# An antibody Fv against a bacterial acylphosphatase

The starting design is an antibody Fv that sits across strands, loops and a helix of its target, a bacterial acylphosphatase. Its heavy chain meets mainly the strands and the C-terminal end, while its light chain reaches the helix and neighboring loops. All structures and outcomes here come from computational prediction of the complex, not from measurement.

Target sequence: MTDVHHETIIFSGHVQGVGFRYSTLQIAKEFEVAGFVRNLPDGRVHVEVEGRADEIEAFVAMIHERMHGLVRKTERSSDRRPRQFTGFMIR

Starting design: VH: EVQLVESGGGLVQPGGSLRLSCAASGFTFSSYLMNWVRQAPGKGLEWVGQIETKSLSYTTHYAESVKGRFTISRDDSKNSLYLQMNSLKTEDTAVYYCAREPLLVGGFDYWGQGTTVTVSS VL: DIVMTQTPLSLSVTPGQPASISCKSSQSLQELENDFFLNWVLQKPGQSPQRLIYEASNRASGVPDRFSGSGSGTDFTLKISRVEAEDVGVYYCMQDYGGYTFGQGTKLEIK

Modelled complex:
């Protein structure tokens, strides 16, 4: 089985122009996750993340802990798919 | 070998509708964000809108000037991008380009040849 | 919206001489790292646009090394070290920091 756990995550709130992507990258370095974070044209932030399910959950929890005053809503969806990322980056 | 070919442009009256297509080949279409960009005669480039990949539920985003009137869709099985334009205005007159956006690299790396839309009485 | 302002809007250059185009944004296009959300696009006469520079300083495939991009924050520059006849066209900067916005374009001509 070559599939990994993967999530698409959308953050809403005061999440653009405030260093959110940089902070997300720094948090990602603390966990065994890969993927990216990018700004959406509608003012939301988009994360794609792969890894073990427990690592992804801890990653998201840390984002909420460190940036809870910025995030109004978090939307998540998950699946299993072949690995597509080897590091975590800002887009 | 990457190719993007727009079609469906033409002359239409104000208030009318037109549907543009962009046929893609030479790459895995479903892996890319796709954008529409337009250029009015003698003017610069203006971003029109974007459609995301399946993993983001094909979410669409629009410039304020076209929101509510234009609808972007894609059919990954046909390697095709679409722009449905309704309630057309004379200021929508432009050459319309489709542009490919890589997920992990900045900018629009390939552009089509464009298709011309003229909105005139 | 992030506003992109180019100067000059028109540029006439003797072949072999350098050219420089400025692009300024209404807010920073840089995260706190070395990631720059600024691109340069060239539209040659009668042709569709083509990517020239991405991420402020990376040349797209096939772009001659006489083209270079630089800058940070709100101020970015495209330079052509020696202008050739094939370089004529309109140069646009484009931000992709949040949404997508183009500058007005700089028309480059040979004199």
């Amino acid at each position: 089985m070559t599939d990994v756990h993967h999530e698409t995550i959308i953050f809403s709130g005061h999440v653009q122009g405030v260093g959110f992507r940089y902070s997300t990258l720094q948090i990602a370095k603390e966990f065994e996750v890969a993927g990216f974070v990018r700004n959406l044209p509608d003012g939301r932030v988009h994360v794609e993340v792969e890894g073990r399910a427990d690592e992804i959950e801890a990653f998201v929890a840390m984002i909420h802990e460190r940036m809870h005053g910025l995030v109004r809503k978090t939307e998540r969806s998950s699946d299993r798919r072949p690995r597509q990322f080897t590091g975590f980056m800002i887009r | 070998e990457v190719q993007l070919v727009e079609s469906g442009g033409g002359l239409v009256q104000p208030g009318g509708s037109l549907r543009l297509s962009c046929a893609a080949s030479g790459f895995t279409f479903s892996s890319y964000l796709m954008n529409w960009v337009r250029q009015a005669p003698g003017k610069g480039l203006e971003w029109v809108g974007q459609i995301e990949t399946k993993s983001l539920s094909y979410t669409t985003h629009y410039a304020e000037s076209v929101k509510g009137r234009f609808t972007i869709s894609r059919d990954d099985s046909k390697n095709s991008l679409y722009l449905q334009m309704n309630s057309l205005k004379t200021e929508d007159t432009a050459v319309y380009y489709c542009a490919r956006e890589p997920l992990l690299v900045g900018g629009f790396d390939y552009w089509g040849q464009g298709t011309t839309v003229t909105v005139s009485s | 919206d992030i506003v992109m302002t180019q100067t000059p809007l028109s540029l006439s250059v003797t072949p072999g001489q350098p050219a420089s185009i400025s692009c300024k944004s209404s807010q920073s296009l840089q995260e706190l790292e070395n990631d720059f959300f600024l691109n340069w696009v060239l539209q040659k006469p009668g042709q569709s646009p083509q990517r020239l520079i991405y991420e402020a300083s990376n040349r797209a495939s096939g772009v001659p090394d006489r083209f270079s991009g630089s800058g940070s924050g709100t101020d970015f520059t495209l330079k052509i070290s020696r202008v050739e006849a094939e370089d004529v066209g309109v140069y646009y900067c484009m931000q992709d920091y949040g949404g997508y916005t183009f500058g007005q374009g700089t028309k480059l001509e040979i004199k």

Residues are numbered sequentially along each chain, not by an antibody scheme. In CDR-H2, heavy-chain Glu52 forms a salt bridge with target Arg38. In CDR-H3, heavy-chain Leu103 and Leu104 rest on target Phe36, and heavy-chain Glu101 pairs with target Arg91. Light-chain Glu31 and Phe37 lie against target Arg21 and Ile90, while both chains contact target Pro41.

Each candidate is ranked against the current lead, the best design so far, which is initially the starting design.

## CDR-L3 and CDR-H2

Light-chain p.Tyr97Lys, within CDR-L3, is predicted to disfavor binding, and the current lead stays. Tyr97 uses its backbone to hydrogen-bond with target Asn39. Lysine could in principle do the same, but it puts a flexible, positively charged chain in place of an aromatic ring. The model cannot place this candidate reliably, so no new contacts are available to explain the loss.

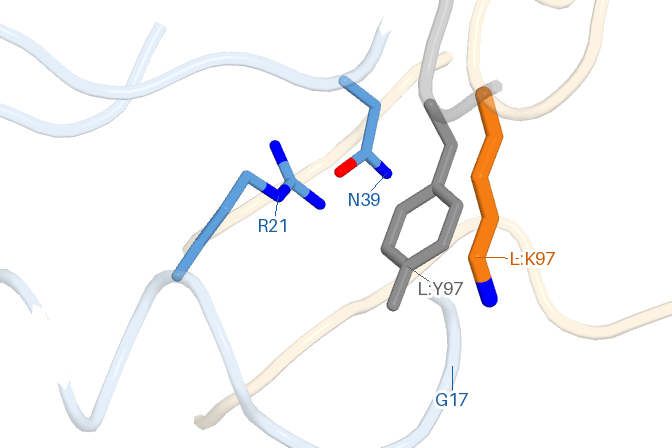
Light-chain p.Tyr97Lys, with the old side chain in gray, the new one in orange, and target Gly17, Arg21 and Asn39 in blue. Throughout, dashed lines are the polar contacts of just the one model drawn; a bond that most other predictions lack is treated as absent in the text.

Once light-chain p.Gly99Arg is introduced in the same loop, the Fv is expected to become a weaker binder, so glycine is kept. Gly99 only grazes target Pro41, and the arginine candidate has no dependable modelled arrangement. Glycine takes up little room and permits unusual backbone angles, and the loop may rely on either property.

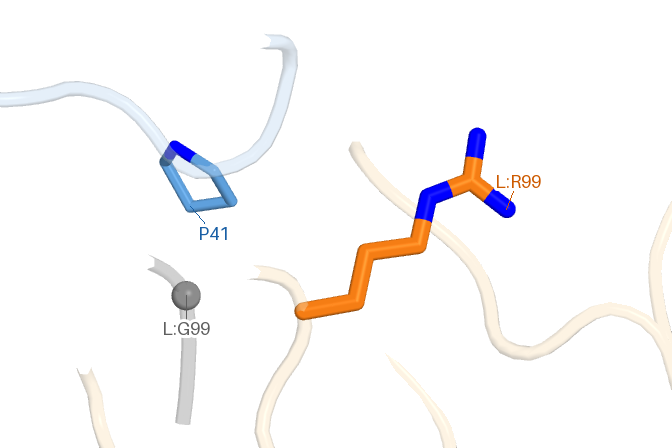
Light-chain p.Gly99Arg beside target Pro41.

The modelled interaction of the heavy-chain p.Leu56Lys candidate loses strength against the current lead, which is retained. Leu56, in CDR-H2, lies against His46 on a target strand. Where lysine would sit is uncertain. Its positive charge may be unwelcome near target Arg38, or its flexible chain may cover the strand less well.

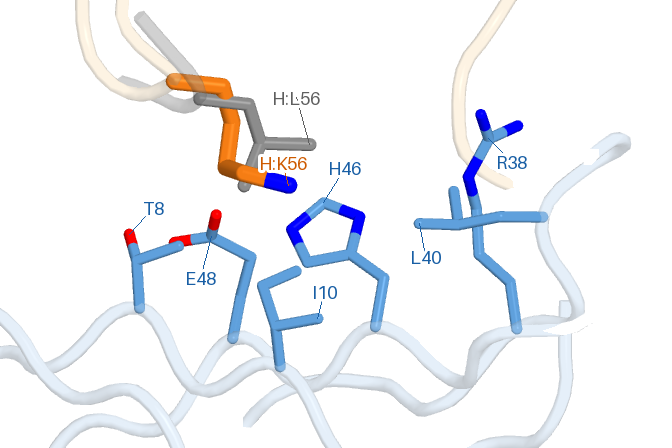
Heavy-chain p.Leu56Lys with target Thr8, Ile10, Arg38, Leu40, His46 and Glu48.

## CDR-L1 and the target helix

In the light-chain p.Leu32Gly candidate, predicted recognition of the target is greatly improved, and this design becomes the current lead. Leu32, in CDR-L1, presses against Tyr22 of the target helix, whereas glycine hardly reaches it. Meanwhile, neighboring light-chain Glu31 gains contact with target Gly19. Removing bulk or freeing the backbone plausibly lets the loop settle better against the helix. A side chain that touches the target is not necessarily helping.

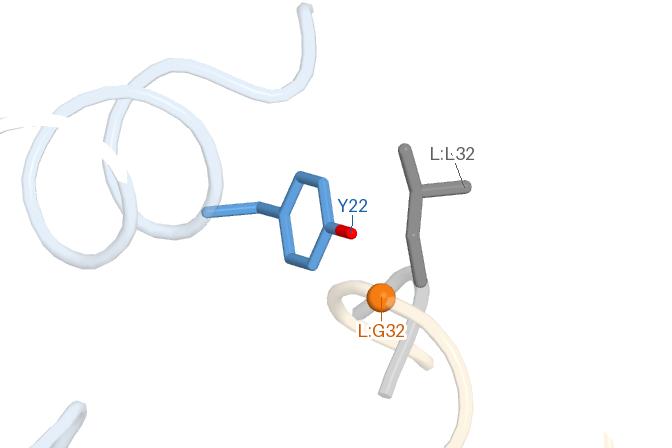
Light-chain p.Leu32Gly beside target Tyr22.

## The target's strands and C-terminal end

Heavy-chain p.Leu104Glu, within CDR-H3, is computed to disfavor binding and is set aside. Leu104 nestles against target Phe36 and Met89, while glutamate only brushes target Phe85 and Met89. These nonpolar side chains probably offer a carboxylate little compensation for shedding its surrounding water.

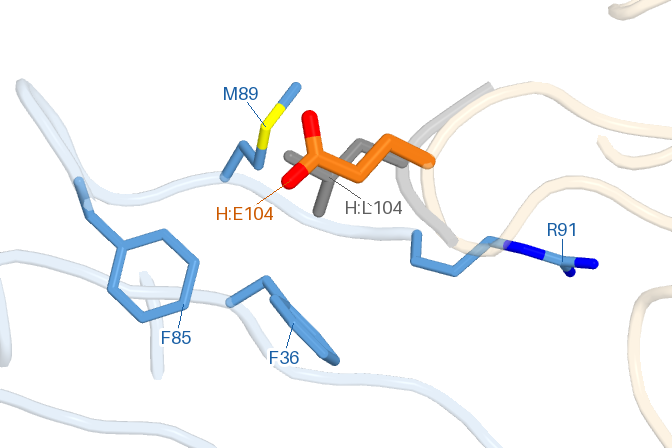
Heavy-chain p.Leu104Glu with target Phe36, Phe85, Met89 and Arg91.

With heavy-chain p.Leu33His in CDR-H1, the Fv is predicted to become a much weaker binder, so leucine remains. Leu33 makes only marginal contact with target Arg38, and histidine forms a hydrogen bond to it. That added bond does not explain the drop. Leucine may instead help to support the surrounding antibody loops.

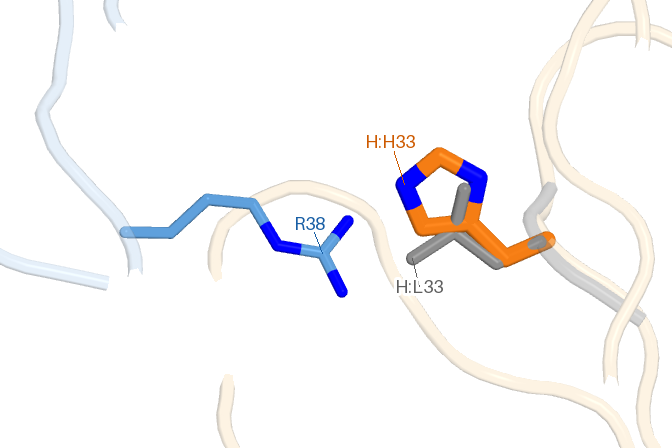
Heavy-chain p.Leu33His beside target Arg38.

The computed interaction of the light-chain p.Phe37Trp candidate loses a great deal of strength, leaving the current lead in place. Phe37, in CDR-L1, fits against target Arg21, Ile90 and Arg91, linking the helix with the C-terminal end. No trustworthy placement emerges for tryptophan. It preserves aromatic character, but its larger double ring may not fit among these neighbors.

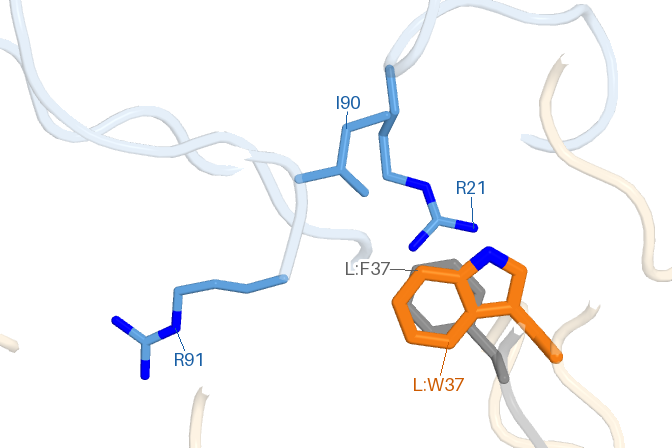
Light-chain p.Phe37Trp with target Arg21, Ile90 and Arg91.

In the heavy-chain p.Leu104Asn candidate, modelled recognition is poorer than in the current lead, and the substitution is dropped. Leucine's packing against target Phe36 and Met89 gives way to glancing contacts with target Met89 and Arg91. Asparagine is uncharged and roughly leucine-shaped, which suggests that polarity, even without a charge, suits this patch poorly.

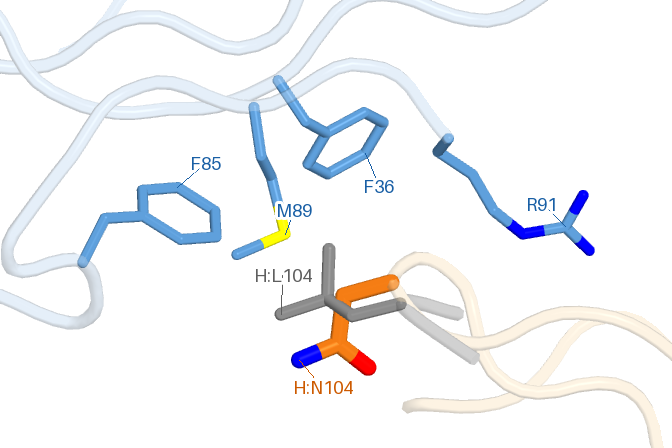
Heavy-chain p.Leu104Asn with target Phe36, Phe85, Met89 and Arg91.

## CDR-L3 and the target loops

Light-chain p.Gly99Val is predicted to disfavor binding strongly and is not carried forward. In the current lead, Gly99 just skims target Leu40 and Pro41. The valine candidate cannot be positioned with confidence. Since both a long charged residue and a short branched one fare worse here, the loop probably needs glycine's small size or backbone freedom.

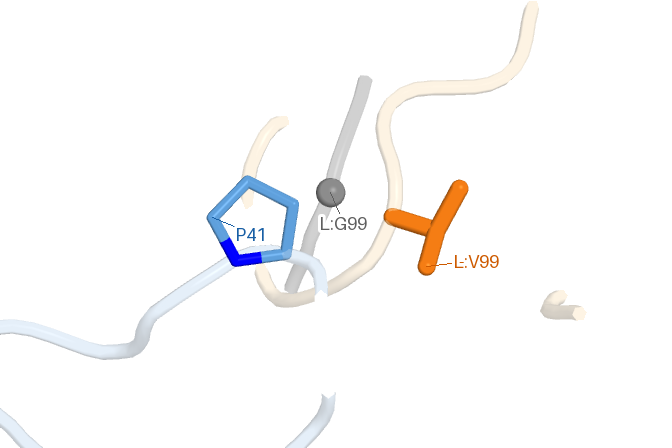
Light-chain p.Gly99Val beside target Pro41.

Once light-chain p.Gly98Thr is introduced, the Fv is expected to bind more tightly, and the substitution joins light-chain Gly32 in the current lead. Gly98 scarcely meets Gln16 in a target loop, whereas threonine hydrogen-bonds to it. A small hydroxyl-bearing residue is a natural partner for a glutamine amide. Heavy-chain Leu56 also gains packing against target Leu40, so a small shift of the whole interface may contribute. Adjacent glycines can evidently differ in what they tolerate.

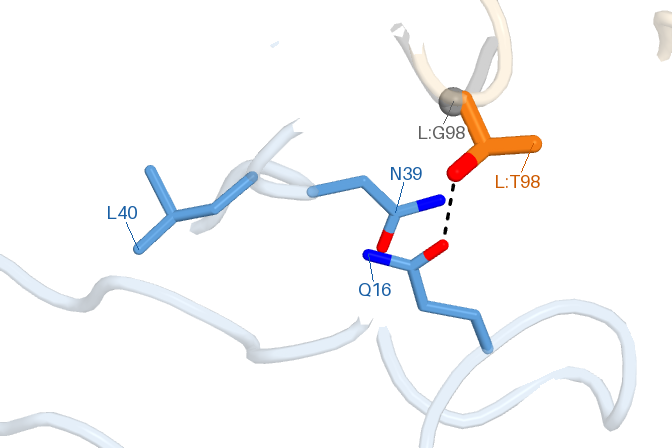
Light-chain p.Gly98Thr with target Gln16, Asn39 and Leu40.

## CDR-H1 and CDR-H3

The predicted interaction of the heavy-chain p.Leu33Asp candidate loses strength against the current lead, which stands. Where leucine barely reaches target Arg38, aspartate forms salt bridges with both target Arg38 and Arg91. However, heavy-chain Leu103 loses its packing against target Phe36 and Arg38, and light-chain Glu31 loses its packing against target Ile90. Both histidine and aspartate thus add polar bonds yet rank lower, consistent with leucine helping to organize the nearby loops.

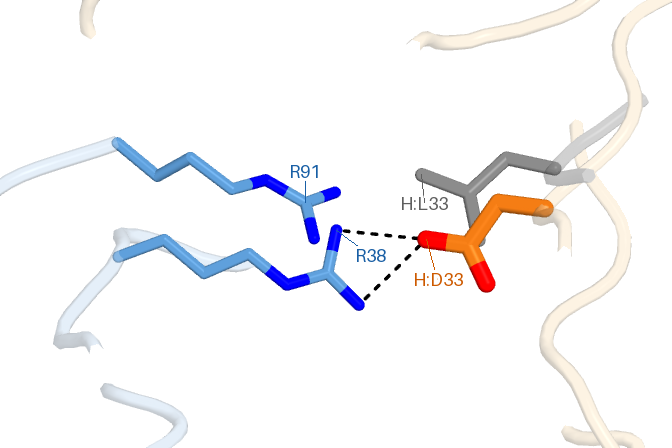
Heavy-chain p.Leu33Asp with target Arg38 and Arg91.

In the heavy-chain p.Leu104Phe candidate, computed recognition is far poorer than in the current lead, so leucine is retained. Phenylalanine keeps the contacts with target Phe36 and Met89 and adds target Phe85. Elsewhere, heavy-chain Leu56 loses packing against target Ile10 and Leu40, as does heavy-chain Leu103 against target Arg38. The larger ring may fit locally only by displacing other parts of the heavy chain.

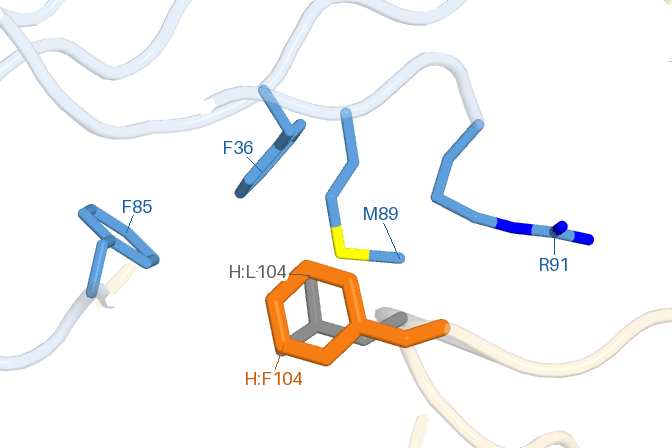
Heavy-chain p.Leu104Phe with target Phe36, Phe85, Met89 and Arg91.

## The start of the helix and the strand face

Light-chain p.Glu31Gln, within CDR-L1, strongly disfavors binding in the prediction and is not kept. Glu31 lies against target Gly19, Arg21, Tyr22 and Ile90, forms a salt bridge with Arg21, and hydrogen-bonds to the backbone of Arg21 and Tyr22. Glutamine loses the salt bridge, the bond to the Arg21 backbone and the Ile90 contact.

Because the two side chains are nearly the same size, charge is the likely difference. A carboxylate can pair with arginine while accepting hydrogen bonds from the backbone NH groups exposed where a helix begins.

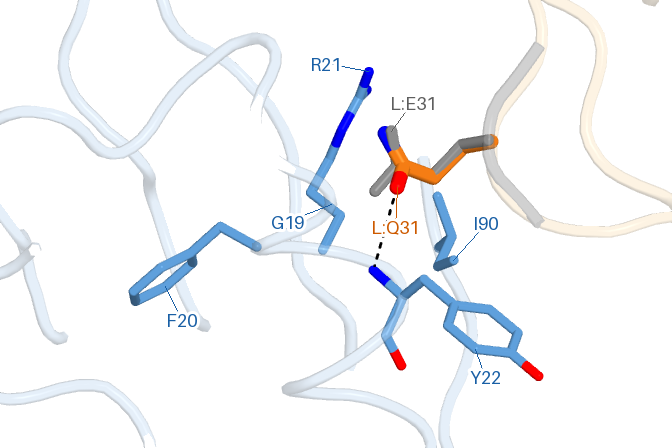
Light-chain p.Glu31Gln with target Gly19, Phe20, Arg21, Tyr22 and Ile90.

With heavy-chain p.Leu56His, the Fv is modelled as a tighter binder, and this candidate becomes the current lead. Leucine covers target Ile10, Leu40 and His46, whereas histidine covers target Thr8, Ile10 and His46. Heavy-chain Gln50 gains a hydrogen bond to target Arg38, the backbone of heavy-chain Ser55 gains one to target Thr8, and heavy-chain Trp47 regains contact with target Pro41. Heavy-chain Leu103 gives up its packing against target Arg38.

A flat, polar, mostly neutral ring may suit this mixed polar and nonpolar surface better than either leucine or charged lysine, and may help its neighbors settle too.

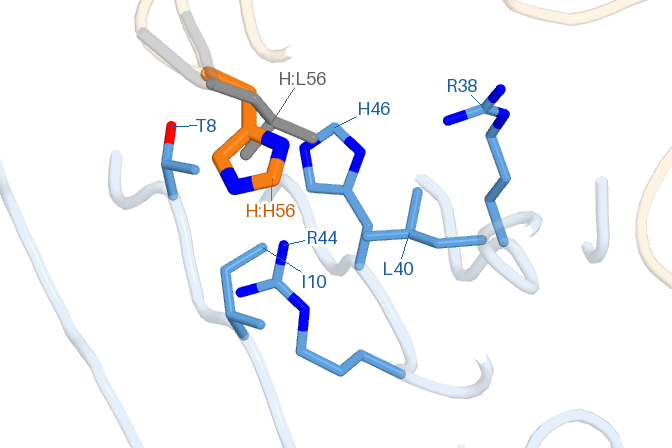
Heavy-chain p.Leu56His with target Thr8, Ile10, Arg38, Leu40, Arg44 and His46.

## CDR-H3 and CDR-L3

The modelled interaction of heavy-chain p.Leu104Asn, now made in the updated lead, loses a great deal of strength, and leucine stays. Here Leu104 contacts target Phe36, Phe85 and Met89, while asparagine again only grazes target Met89 and Arg91. Heavy-chain His56 gains packing against target Leu40, but heavy-chain Ser55 loses a hydrogen bond to target Glu48. The penalty is larger than before, perhaps because leucine now has more packing to lose.

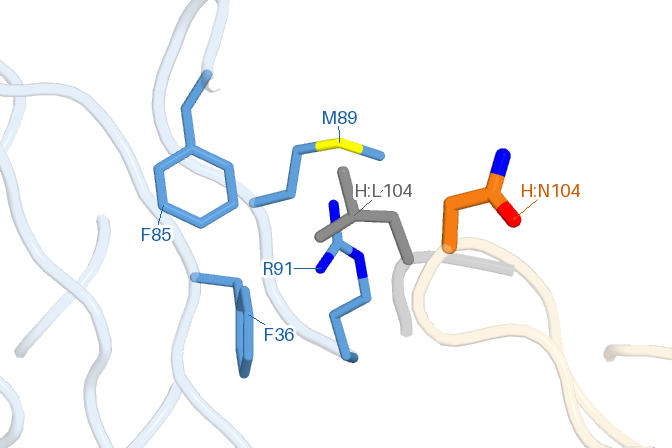
Heavy-chain p.Leu104Asn among target Phe36, Phe85, Met89 and Arg91.

In the light-chain p.Tyr97Leu candidate, predicted recognition is far poorer, and the current lead is unchanged. Leucine preserves the backbone hydrogen bond to target Asn39 but lacks tyrosine's contact with target Gly17. Light-chain Glu31 also loses its contact with target Gly19 and its bond to the target Arg21 backbone, and heavy-chain Ser55 loses its bond to target Glu48. Together with the lysine result, this suggests that the aromatic side chain helps seat the antibody against the target's glycine-rich loop.

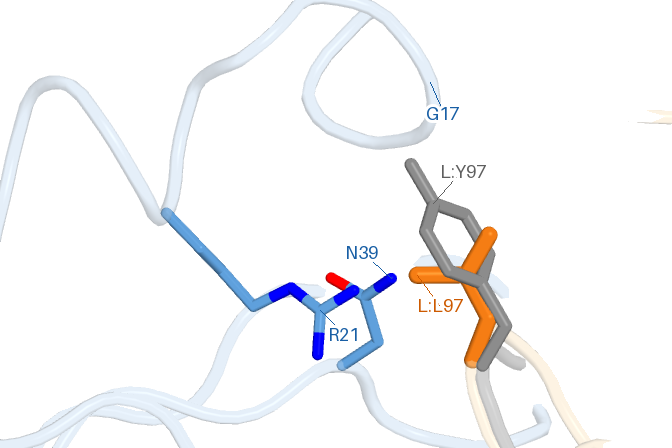
Light-chain p.Tyr97Leu with target Gly17, Arg21 and Asn39.

Heavy-chain p.Leu104Ile is expected to disfavor binding and is not adopted. Of leucine's target partners Phe36, Phe85 and Met89, isoleucine keeps only Met89. A new backbone hydrogen bond from light-chain Tyr97 to target Arg21 does not make up the difference. Leucine and isoleucine are nonpolar isomers, so the position of the branch probably determines how well each reaches the aromatic rings.

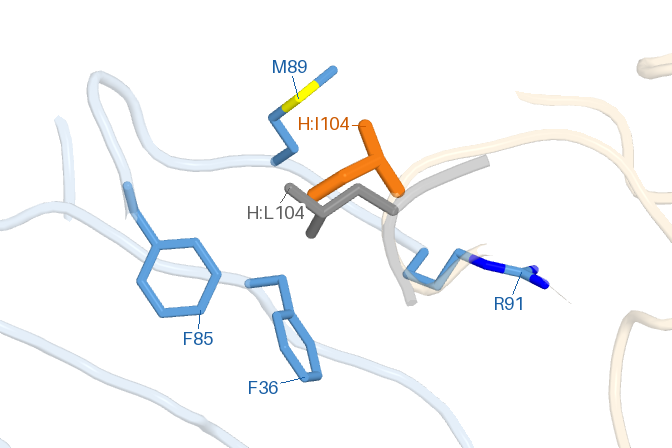
Heavy-chain p.Leu104Ile with target Phe36, Phe85, Met89 and Arg91.

## The whole interface

The highest-ranked design carries light-chain p.Leu32Gly + p.Gly98Thr and heavy-chain p.Leu56His. It is predicted to bind far better than the starting design, and its interface is modelled with confidence.

Final design: VH: EVQLVESGGGLVQPGGSLRLSCAASGFTFSSYLMNWVRQAPGKGLEWVGQIETKSHSYTTHYAESVKGRFTISRDDSKNSLYLQMNSLKTEDTAVYYCAREPLLVGGFDYWGQGTTVTVSS VL: DIVMTQTPLSLSVTPGQPASISCKSSQSLQEGENDFFLNWVLQKPGQSPQRLIYEASNRASGVPDRFSGSGSGTDFTLKISRVEAEDVGVYYCMQDYTGYTFGQGTKLEIK

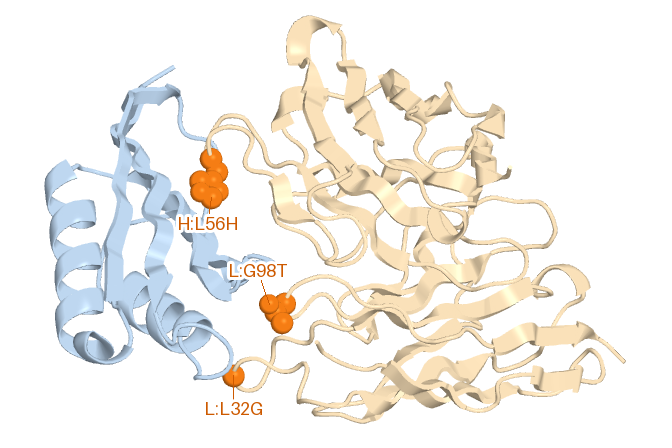
The final complex, with the target in pale blue, the binder in pale orange, and the side chains that differ from the start as orange spheres.

On the light chain, the predictions favor a carboxylate at position 31 to meet target Arg21 and the helix backbone, with glycine beside it at 32. They favor phenylalanine at 37 between the helix and the C-terminal end, tyrosine at 97 against target Gly17, a hydrogen-bonding threonine at 98 for target Gln16, and glycine at 99.

On the heavy chain, they favor histidine at 56 against target Thr8, Ile10 and His46, and leucine at 104 for the nonpolar patch of target Phe36, Phe85 and Met89. Leucine is also preferred at 33. Heavy-chain Gln50 and Glu52 engage target Arg38, and heavy-chain framework residues Trp47 and His61 cover target Pro41, although no candidate tests these positions.

The predictions argue against neutralizing light-chain Glu31, enlarging light-chain Phe37 or Gly99, removing the ring of light-chain Tyr97, placing lysine at heavy-chain 56, or changing the polarity, size or branching of heavy-chain Leu104. They also disfavor adding a polar bond or extra packing at one position when the surrounding contacts are lost in exchange.